Reading the interface between an antibody Fv and a bacterial thioredoxin

The target is a thioredoxin from a Betaproteobacteria bacterium, possibly one domain of a longer protein. Thioredoxins typically use a pair of cysteines to exchange disulfide bonds with other proteins.

Target sequence: MLIRCPHCKIKNRIPEDRLDEALQCGRCHQTIFEGAVVDLSESEWADIANHSNRLMVIDFWAEWCGPCKTMAPQFEIVASQLPAIRFAKINTDLAPNLSSTLAIRSIPTLLLWKNGRELDRRAGAMPASALRAWLERHGSDRS

Starting antibody Fv: VH: QVQLVQSGAEVKKPGSSVKVSCKASGGFADNELLSWVRQAPGQGLEWMGGIFVGGGFPNYAQKFQGRVTITADESSAYMELSSLRSEDTAVYYCATQQFLLYDPSVDYWGQGTLVTVSS VL: DIQMTQSPSTLSASVGDRVTITCRASQNISIGLAWYQQKPGKAPNLLIYKASILQTGVPSRFSGSGSGTEFTLTISSLQPDDLATYYCQQFYIHFTFGQGTKVEVK

Backbone model:
């Protein structure tokens, strides 16, 4: 599968059986899924959802959504603080089928995912401290 | 249907503070942004700030940074404006907004609260 | 904060006229714009959201268009009930309003 590096934006080919490893970008050598927010397309999400068992939190957003822009820097702060959790964002304007299938009705919405299923969700923007507290309640499982 | 009911009119002296309340019948949803908007006599609308009630996450217009504090609980929101000046004389509205993907928009406004600042 | 420049400030028109009000943003706001109608002594009423989507119960003579930095509100045939002040508001960041356009009967 092809995943875009959150740092240098180059696409990296990742085998399915290595998706859950600590992966580095082939060009810039920075970690892909640890400490940064990965911008996922609808198809990249589908590949990860079918082949990864790691705990992931996803920020659903759109360009026209002001509170989504307020949420984004808070999400990035927590990503840097909790590298054991994978952080991603999905632009709902570019992922209408996924947003419909997951019943994302308002934005921002944060979706917590593991082992092919949703664990929890939260609507609305929140500060980094609230986001971290929510994730630590679920993320204490070491995945 | 949500109704927003605000506290009554106030008369304040320059240099003081005012706290205006806004109560939502049936409470606030987590996906609702509650905003405070003011309108001076004969003037336009001015956004002051807002809060997501569920997360307790206020955001303020640059003009009001340092003078305005917005707080909320499950059914009520509050706006406090400090260091009042005569140009702060206005009607203060609360309003709810949602950022929906598919559903029709819902937009509720309170009745407004007149705050008069005079010596 | 994003400045919203509305024009004209005042518009005088006859019943039946086509009325166009413009709103310009100081930066790209995508479609994150709404239009409001306000009558004296009343809170504003939402007319249009996401630049072009008509709010439930708003007459079809109202329409909105635009994206990025340039937006328009059009009333295809002005009615007496449309005499009001109109505001745009951006929802990109710190949700500023335009200065308003007062629509008067000639």
């Amino acid at each position: 599968m092809l995943i875009r590096c959150p740092h240098c934006k180059i696409k990296n080919r990742i085998p399915e059986d290595r998706l859950d490893e600590a992966l580095q970008c082939g060009r810039c050598h920075q970690t892909i899924f640890e400490g940064a927010v990965v911008d996922l397309s609808e198809s990249e999400w589908a590949d990860i959802a079918n082949h990864s068992n790691r705990l992931m939190v996803i920020d659903f957003w759109a360009e026209w959504c002001g509170p989504c822009k307020t949420m984004a820097p808070q999400f990035e702060i927590v990503a840097s603080q909790l590298p054991a959790i994978r952080f991603a964002k999905i632009n709902t304007d570019l992922a209408p089928n996924l947003s419909s299938t997951l019943a994302i009705r308002s934005i921002p919405t944060l979706l917590l995912w593991k082992n092919g299923r949703e664990l929890d969700r939260r609507a609305g923007a929140m500060p980094a401290s609230a986001l971290r507290a929510w994730l630590e309640r679920h993320g204490s499982d070491r995945s | 249907q949500v109704q927003l009911v605000q506290s009554g009119a106030e008369v304040k002296k320059p240099g003081s503070s005012v706290k205006v309340s806004c109560k939502a019948s049936g409470g606030f949803a987590d996906n609702e942004l509650l905003s405070w908007v003011r309108q001076a006599p004969g003037q336009g609308l001015e956004w002051m700030g807002g809060i997501f009630v569920g997360g307790g996450f206020p955001n303020y217009a640059q003009k009001f940074q340092g003078r305005v504090t917005i707080t909320a609980d499950e059914s009520s929101a509050y706006m406090e404006l400090s260091s009042l000046r005569s140009e702060d004389t206005a009607v203060y509205y609360c309003a709810t907004q949602q950022f929906l993907l598919y559903d029709p928009s819902v937009d509720y406004w309170g009745q407004g609260t007149l705050v008069t600042v005079s010596s | 904060d994003i400045q919203m420049t509305q024009s004209p400030s005042t518009l005088s028109a006859s019943v039946g006229d086509r009325v166009t009000i413009t709103c310009r943003a100081s930066q790209n706001i995508s479609i994150g714009l709404a239009w409001y109608q306000q009558k004296p002594g009343k809170a504003p009423n939402l007319l249009i959201y996401k630049a072009s989507i008509l709010q439930t119960g708003v007459p079809s003579r109202f329409s909105g268009s635009g994206s990025g930095t340039e937006f328009t509100l059009t009333i295809s045939s002005l009615q007496p009930d449309d005499l009001a002040t109109y505001y745009c508001q951006q929802f990109y960041i710190h949700f500023t309003f335009g200065q308003g356009t007062k629509v008067e009967v000639k």

Binder residues carry H: for the heavy chain or L: for the light chain, and target residues have no prefix. Numbering runs sequentially along each chain and follows no antibody scheme.

The site spans three stretches of the target: Glu63 to Gln74, including Trp64 and Pro67; Thr92 to Ile107, ending in a loop with accessible backbone; and Ala123 to Pro127. In the starting design, the light chain meets the first stretch, CDR-H3 bridges the first and second, and CDR-H2 bridges the first and third.

All structures and effects described here come from computation, not from experiment. Each step alters the parent sequence, meaning the best design so far, and is compared with it.

1. The change H:p.Phe99Glu scores far below the parent sequence. In CDR-H3, the phenylalanine rests against Trp64, Cys65, Pro67 and Ile107, while its backbone hydrogen-bonds to that of Ile107. The variant cannot be placed reliably on the target, so its contacts are unknown. Glutamate probably suits this largely nonpolar patch poorly, since burying a charge without a partner is costly. The phenylalanine stays.

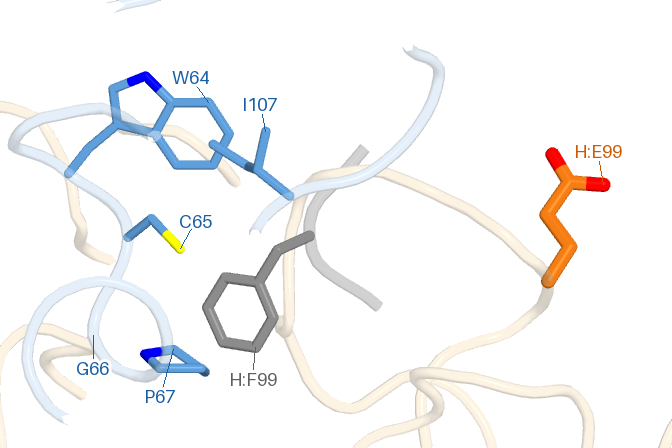
H:p.Phe99Glu is overlaid on the parent's pose, with the old side chain gray, the new one orange, and target residues Trp64, Cys65, Gly66, Pro67 and Ile107 blue. The close-ups each come from a single predicted structure, whose polar contacts are dashed; only those that persist from model to model count as bonds in the text.

2. Together, H:p.Asn31Gln and H:p.Asp103Gln are predicted to be very harmful. H:Asn31 in CDR-H1 touches and hydrogen-bonds to Ser106, while H:Asp103 in CDR-H3 only grazes Arg105. No dependable model of the new complex emerges. An extra methylene may push the amide at H:31 out of position, and neutralizing H:103 may remove an attraction to Arg105, but the two effects cannot be separated. Neither change is kept.

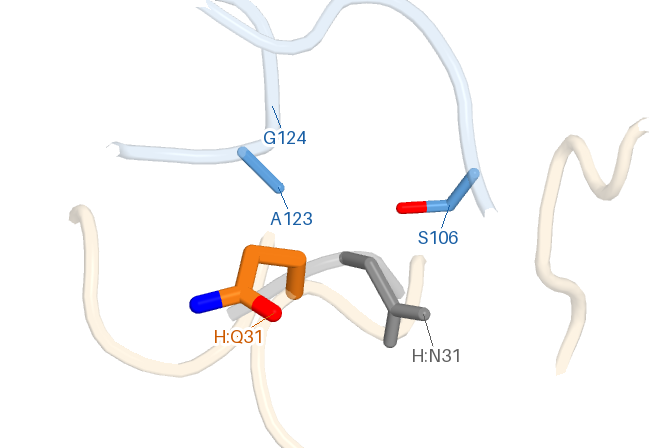
H:p.Asn31Gln is shown with target residues Ser106, Ala123 and Gly124.

3. Combining H:p.Phe52Met with H:p.Leu101Tyr gives a design that scores far below the parent sequence. H:Phe52 in CDR-H2 lies against Pro67, Gly124 and Ala125. H:Leu101 in CDR-H3 nestles among Trp64, Thr92, Ile104, Arg105 and Ile107, and pairs its backbone with that of Arg105. The variant's binding mode is uncertain. Trading a flat ring for flexible methionine could loosen one patch, and tyrosine could crowd the other. Either could be responsible, and both are dropped.

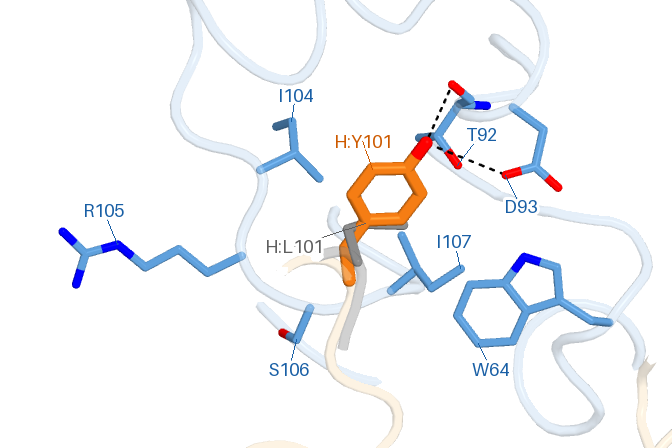
H:p.Leu101Tyr appears among target residues including Trp64, Thr92, Ile104, Arg105 and Ile107.

4. On its own, H:p.Leu101Trp is predicted to be strongly harmful. The leucine's seat between Trp64 and the Ile104 to Ile107 loop gives way to a complex with no trustworthy arrangement. Tryptophan is also hydrophobic, so shape is the likelier problem: its rigid double ring may not fit without disturbing the backbone bond to Arg105. Leucine is retained.

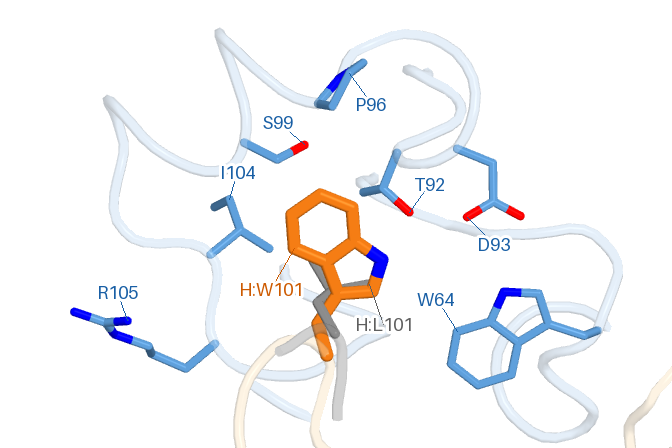
H:p.Leu101Trp is drawn with target residues including Trp64, Thr92, Pro96 and Ile104.

5. With L:p.Lys50Tyr, the design scores far below the parent sequence. This CDR-L2 lysine leans on Trp64, and the tyrosine variant has no well-defined placement. Lysine can lay its flexible hydrocarbon stem along an aromatic ring, and its charge can interact favorably with the ring face. A stiffer, broader tyrosine may be unable to reproduce that fit. The change is discarded.

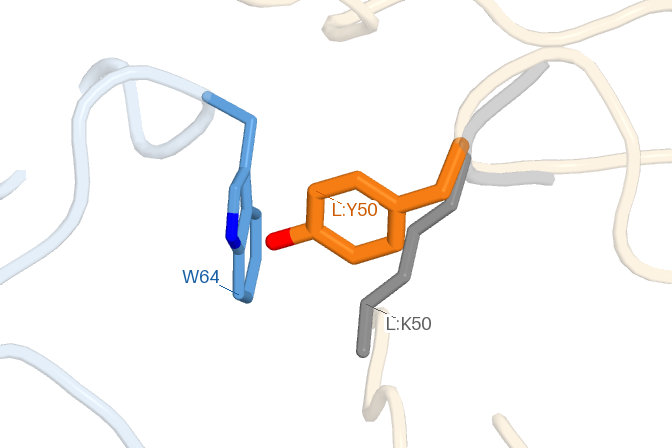
L:p.Lys50Tyr is overlaid on the parent's pose beside the target's Trp64.

6. The change H:p.Leu101Thr is predicted to be highly harmful and is not kept. Leucine reaches Trp64, Ile104 and Ile107, whereas no contacts can be assigned with confidence to threonine. Being shorter, polar and branched near the backbone, threonine probably leaves this nonpolar space underfilled. Read with step 4, the result suggests a pocket that is selective about size in both directions.

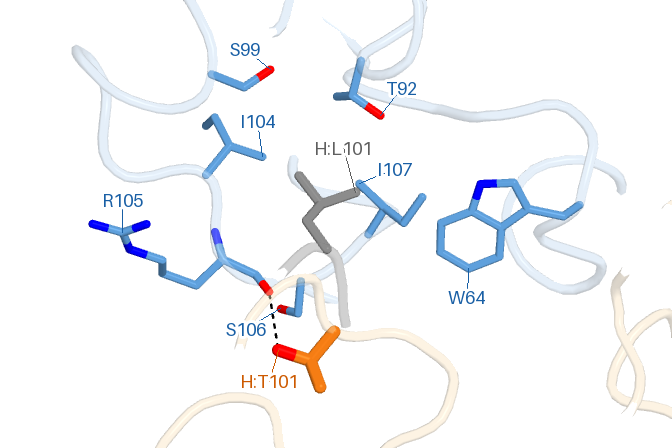
H:p.Leu101Thr is shown with target residues including Trp64, Thr92, Ile104 and Ile107.

7. The variant H:p.Gly55Ser scores above the parent sequence. Glycine at this CDR-H2 position only skims Ala125, Met126 and Pro127. Serine hydrogen-bonds to the backbone of Ala125 and settles against Met126. The gain plausibly comes from putting a side chain into unused space, where a target backbone group is available as a partner. H:Ser55 becomes part of the parent sequence.

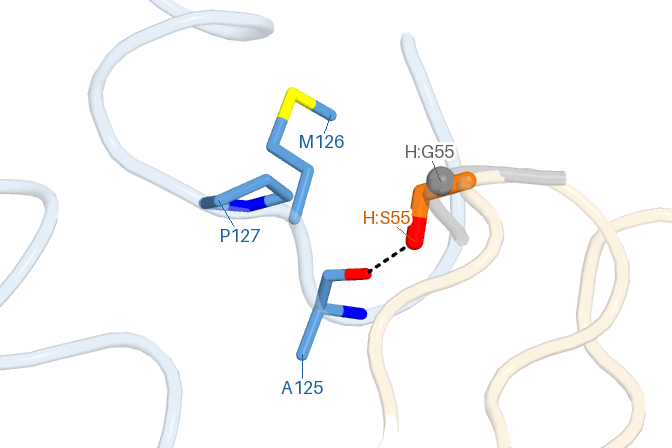
H:p.Gly55Ser appears beside target residues Ala125, Met126 and Pro127.

8. Introducing L:p.Gly32Phe is predicted to be very harmful. This CDR-L1 glycine makes only glancing contact with Trp64, and the variant finds no convincing position on the target. L:Ile31, L:Lys50, H:Phe99 and H:Leu101 already surround Trp64, so there may be no room for another ring, or the loop may need glycine's backbone freedom. Sparse contact does not always mean spare room. Glycine stays.

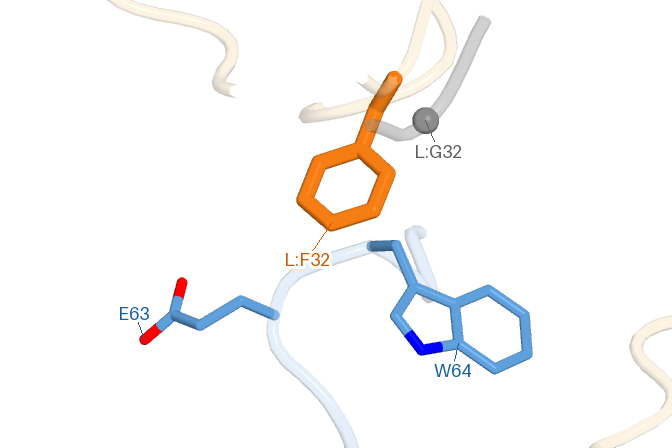
L:p.Gly32Phe is drawn with target residues Glu63 and Trp64.

9. The pair H:p.Val53Pro and H:p.Tyr102Arg scores above the parent sequence. In that parent, the CDR-H3 tyrosine merely brushes Ser99, Ser100, Ile104 and Arg105. Arginine, long and rich in hydrogen-bond donors, bonds to Ser99 and the backbone of Ile104. Neither residue at H:53 holds a lasting target contact, though proline could stiffen CDR-H2. Elsewhere, L:Phe91 gains contact with Trp64 and L:Tyr92 gains a backbone hydrogen bond to Lys69, while H:Phe99 loses its packing against Cys65 and Ile107. Neither change can take the credit alone, and both are carried forward.

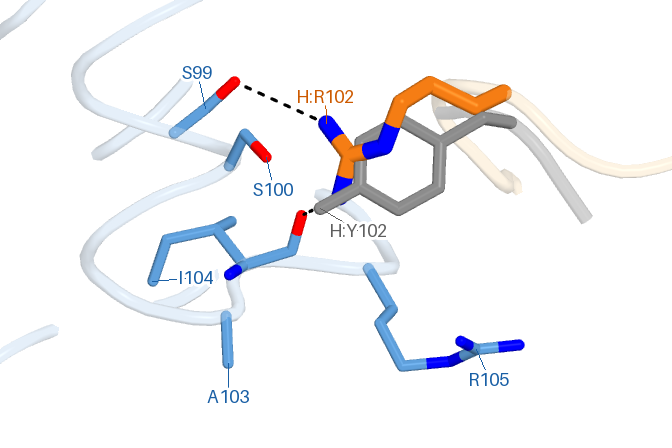
H:p.Tyr102Arg is shown with target residues Ser99, Ser100, Ala103, Ile104 and Arg105.

10. Making H:p.Asn31Asp with L:p.Ile53Leu is predicted to be harmless, with no clear gain. Aspartate, similar in shape to asparagine, keeps the Ser106 contacts and adds a salt bridge to Arg105. Position L:53 in CDR-L2 has no consistent target contact either way. H:Phe99 regains its packing on Cys65 and Ile107, while the two light-chain contacts gained in step 9 disappear. These losses, or the cost of stripping water from charges, may offset the new bridge. The parent sequence stands.

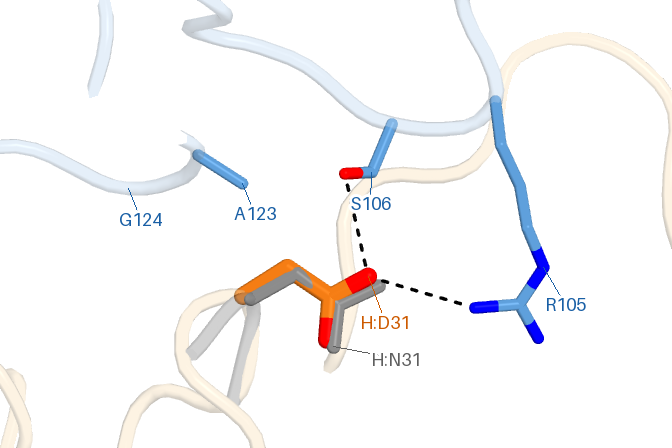
H:p.Asn31Asp appears with target residues Arg105, Ser106, Ala123 and Gly124.

11. A design carrying H:p.Phe57Ser and H:p.Phe99Ile scores far below the parent sequence. H:Phe57 in CDR-H2 covers Thr70, Gln74, Ala125, Met126 and Pro127, while H:Phe99 lies against Trp64 and Pro67. The altered complex cannot be modelled reliably. Serine is probably too small to cover the first surface, and branched isoleucine may substitute poorly for a flat ring on the second. Their shares of the loss are unknown, and both phenylalanines remain.

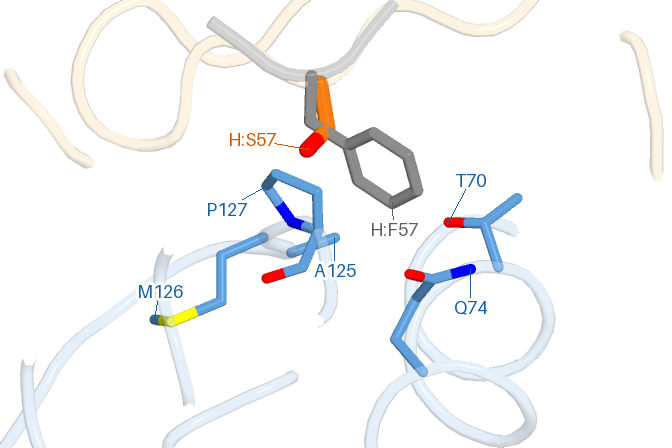
H:p.Phe57Ser is overlaid on the parent's pose with target residues Thr70, Gln74, Ala125, Met126 and Pro127.

12. The changes H:p.Asp30Pro and L:p.Tyr92Phe score about level with the parent sequence. Either residue at H:30, in CDR-H1, only grazes Ala123 and Gly124. In CDR-L3, phenylalanine loses tyrosine's hydrogen bond to Glu63 but preserves the packing against Glu63 and Lys69 and the backbone bond to Lys69. The hydroxyl therefore seems dispensable in this combination. Neither change is adopted.

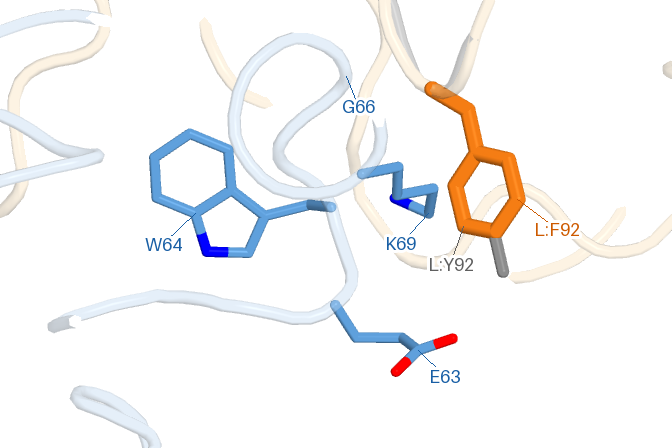
L:p.Tyr92Phe is drawn with target residues Glu63, Trp64, Gly66 and Lys69.

13. Pairing H:p.Ser55Arg with H:p.Asp103Thr is predicted to be roughly neutral. Arginine keeps the Met126 contact and bonds to the backbone of Ala123 instead of Ala125, but brings its positive charge near Arg122. Threonine gives up the salt bridge that H:Asp103 makes with Arg105 in the current parent, and H:Phe99 regains packing on Ile107. Position H:55 appears to accept quite different side chains that reach both Met126 and nearby backbone. The parent sequence is unchanged.

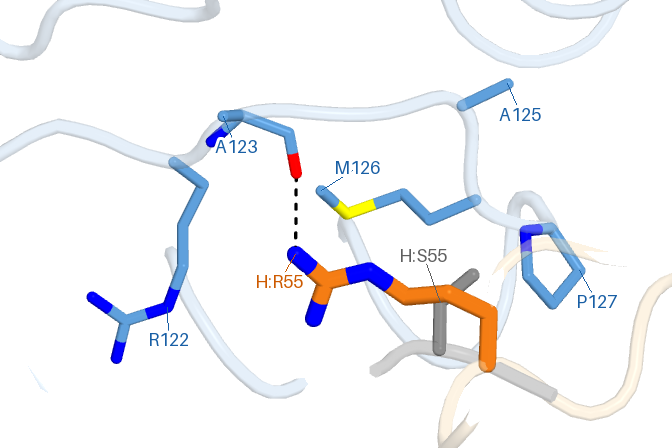
H:p.Ser55Arg is shown with target residues Arg122, Ala123, Ala125, Met126 and Pro127.

14. With H:p.Asp30Gly and L:p.Phe91Val, the design scores about the same as the parent sequence. Position H:30 stays at the fringe of Ala123 and Gly124. In CDR-L3, valine loses the ring's contact with Trp64 but keeps the main-chain hydrogen bond with Gly66, which needs no particular side chain. The bonds from H:Asn31 to Ser106 and from L:Tyr92 to Lys69 are lost. Added packing of H:Phe99 on Cys65 and Ile107, and of L:Phe95 on Gly66, may compensate. Both changes are set aside.

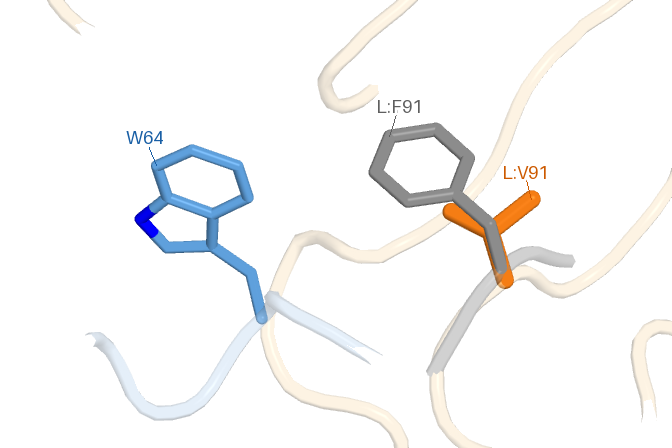
L:p.Phe91Val appears beside the target's Trp64.

15. The single change H:p.Arg102Phe is predicted to be harmless but not helpful. Hydrogen bonds to Ser99 and Ile104 give way to ring packing against Ser99 and Ser100, and H:Phe99 again packs against Ile107. Arginine's bonds thus seem replaceable, which cautions against crediting them for step 9. Both side chains may engage this surface better than tyrosine does, or H:Pro53 may contribute in a way the contacts do not show. Arginine is retained.

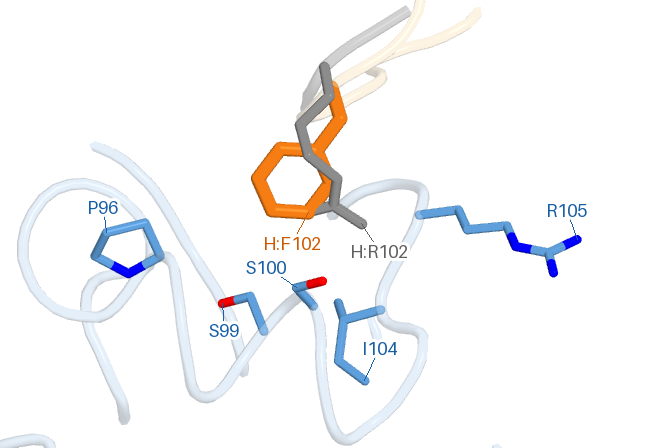
H:p.Arg102Phe is drawn with target residues Pro96, Ser99, Ser100, Ile104 and Arg105.

16. Together, L:p.Phe91Met and L:p.Phe95His score on a par with the parent sequence. Methionine, like valine, keeps the backbone bond with Gly66 and loses contact with Trp64. Histidine only brushes Gly66 and Pro67, whereas phenylalanine rests on Pro67. H:Phe99 recovers its packing on Cys65 and Ile107, possibly balancing the looser CDR-L3 contacts. Neither change is carried forward.

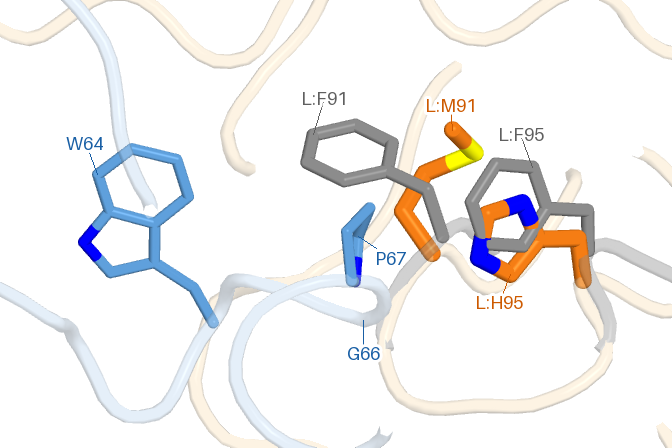
L:p.Phe91Met and L:p.Phe95His are shown with target residues Trp64, Gly66 and Pro67.

The best design overall is the one from step 9, carrying H:p.Val53Pro, H:p.Gly55Ser and H:p.Tyr102Arg. It scores far above the starting design, and its interface is predicted with confidence.

Final sequence: VH: QVQLVQSGAEVKKPGSSVKVSCKASGGFADNELLSWVRQAPGQGLEWMGGIFPGSGFPNYAQKFQGRVTITADESSAYMELSSLRSEDTAVYYCATQQFLLRDPSVDYWGQGTLVTVSS VL: DIQMTQSPSTLSASVGDRVTITCRASQNISIGLAWYQQKPGKAPNLLIYKASILQTGVPSRFSGSGSGTEFTLTISSLQPDDLATYYCQQFYIHFTFGQGTKVEVK

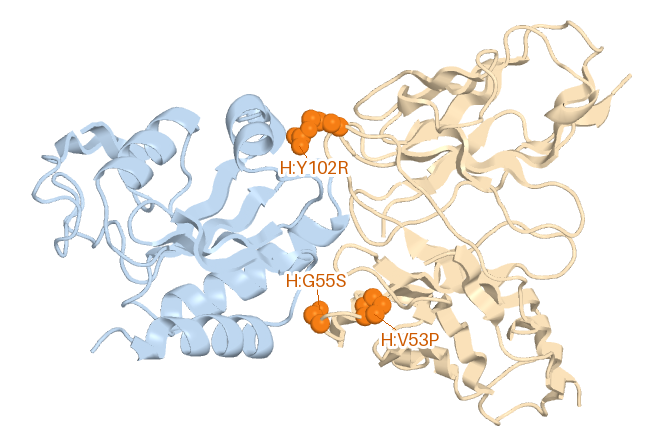
The whole final complex is shown with the target pale blue, the binder pale orange, and the side chains that differ from the start as orange spheres.

Against this target, the predictions favor a closely fitted nonpolar core around Trp64, Pro67 and Ile107, with backbone hydrogen bonds to Gly66, Arg105 and Ile107. Single changes support leucine over tryptophan or threonine at H:101, phenylalanine over glutamate at H:99, and lysine at L:50 and glycine at L:32 over the aromatic residues tried. The rings of H:Phe52 and H:Phe57 also appear worth keeping, although each is altered only in a pair.

Around that core, the predictions favor a side chain at H:55, such as serine, that touches Met126 and hydrogen-bonds to target backbone. They also favor proline at H:53 combined with arginine or phenylalanine at H:102. A short asparagine or aspartate at H:31 suits Ser106, while H:30, L:53, L:91, L:92 and L:95 tolerate the combinations tried. They disfavor a negative charge in the nonpolar core, a much larger or smaller residue in the leucine pocket, and extra aromatic bulk beside Trp64.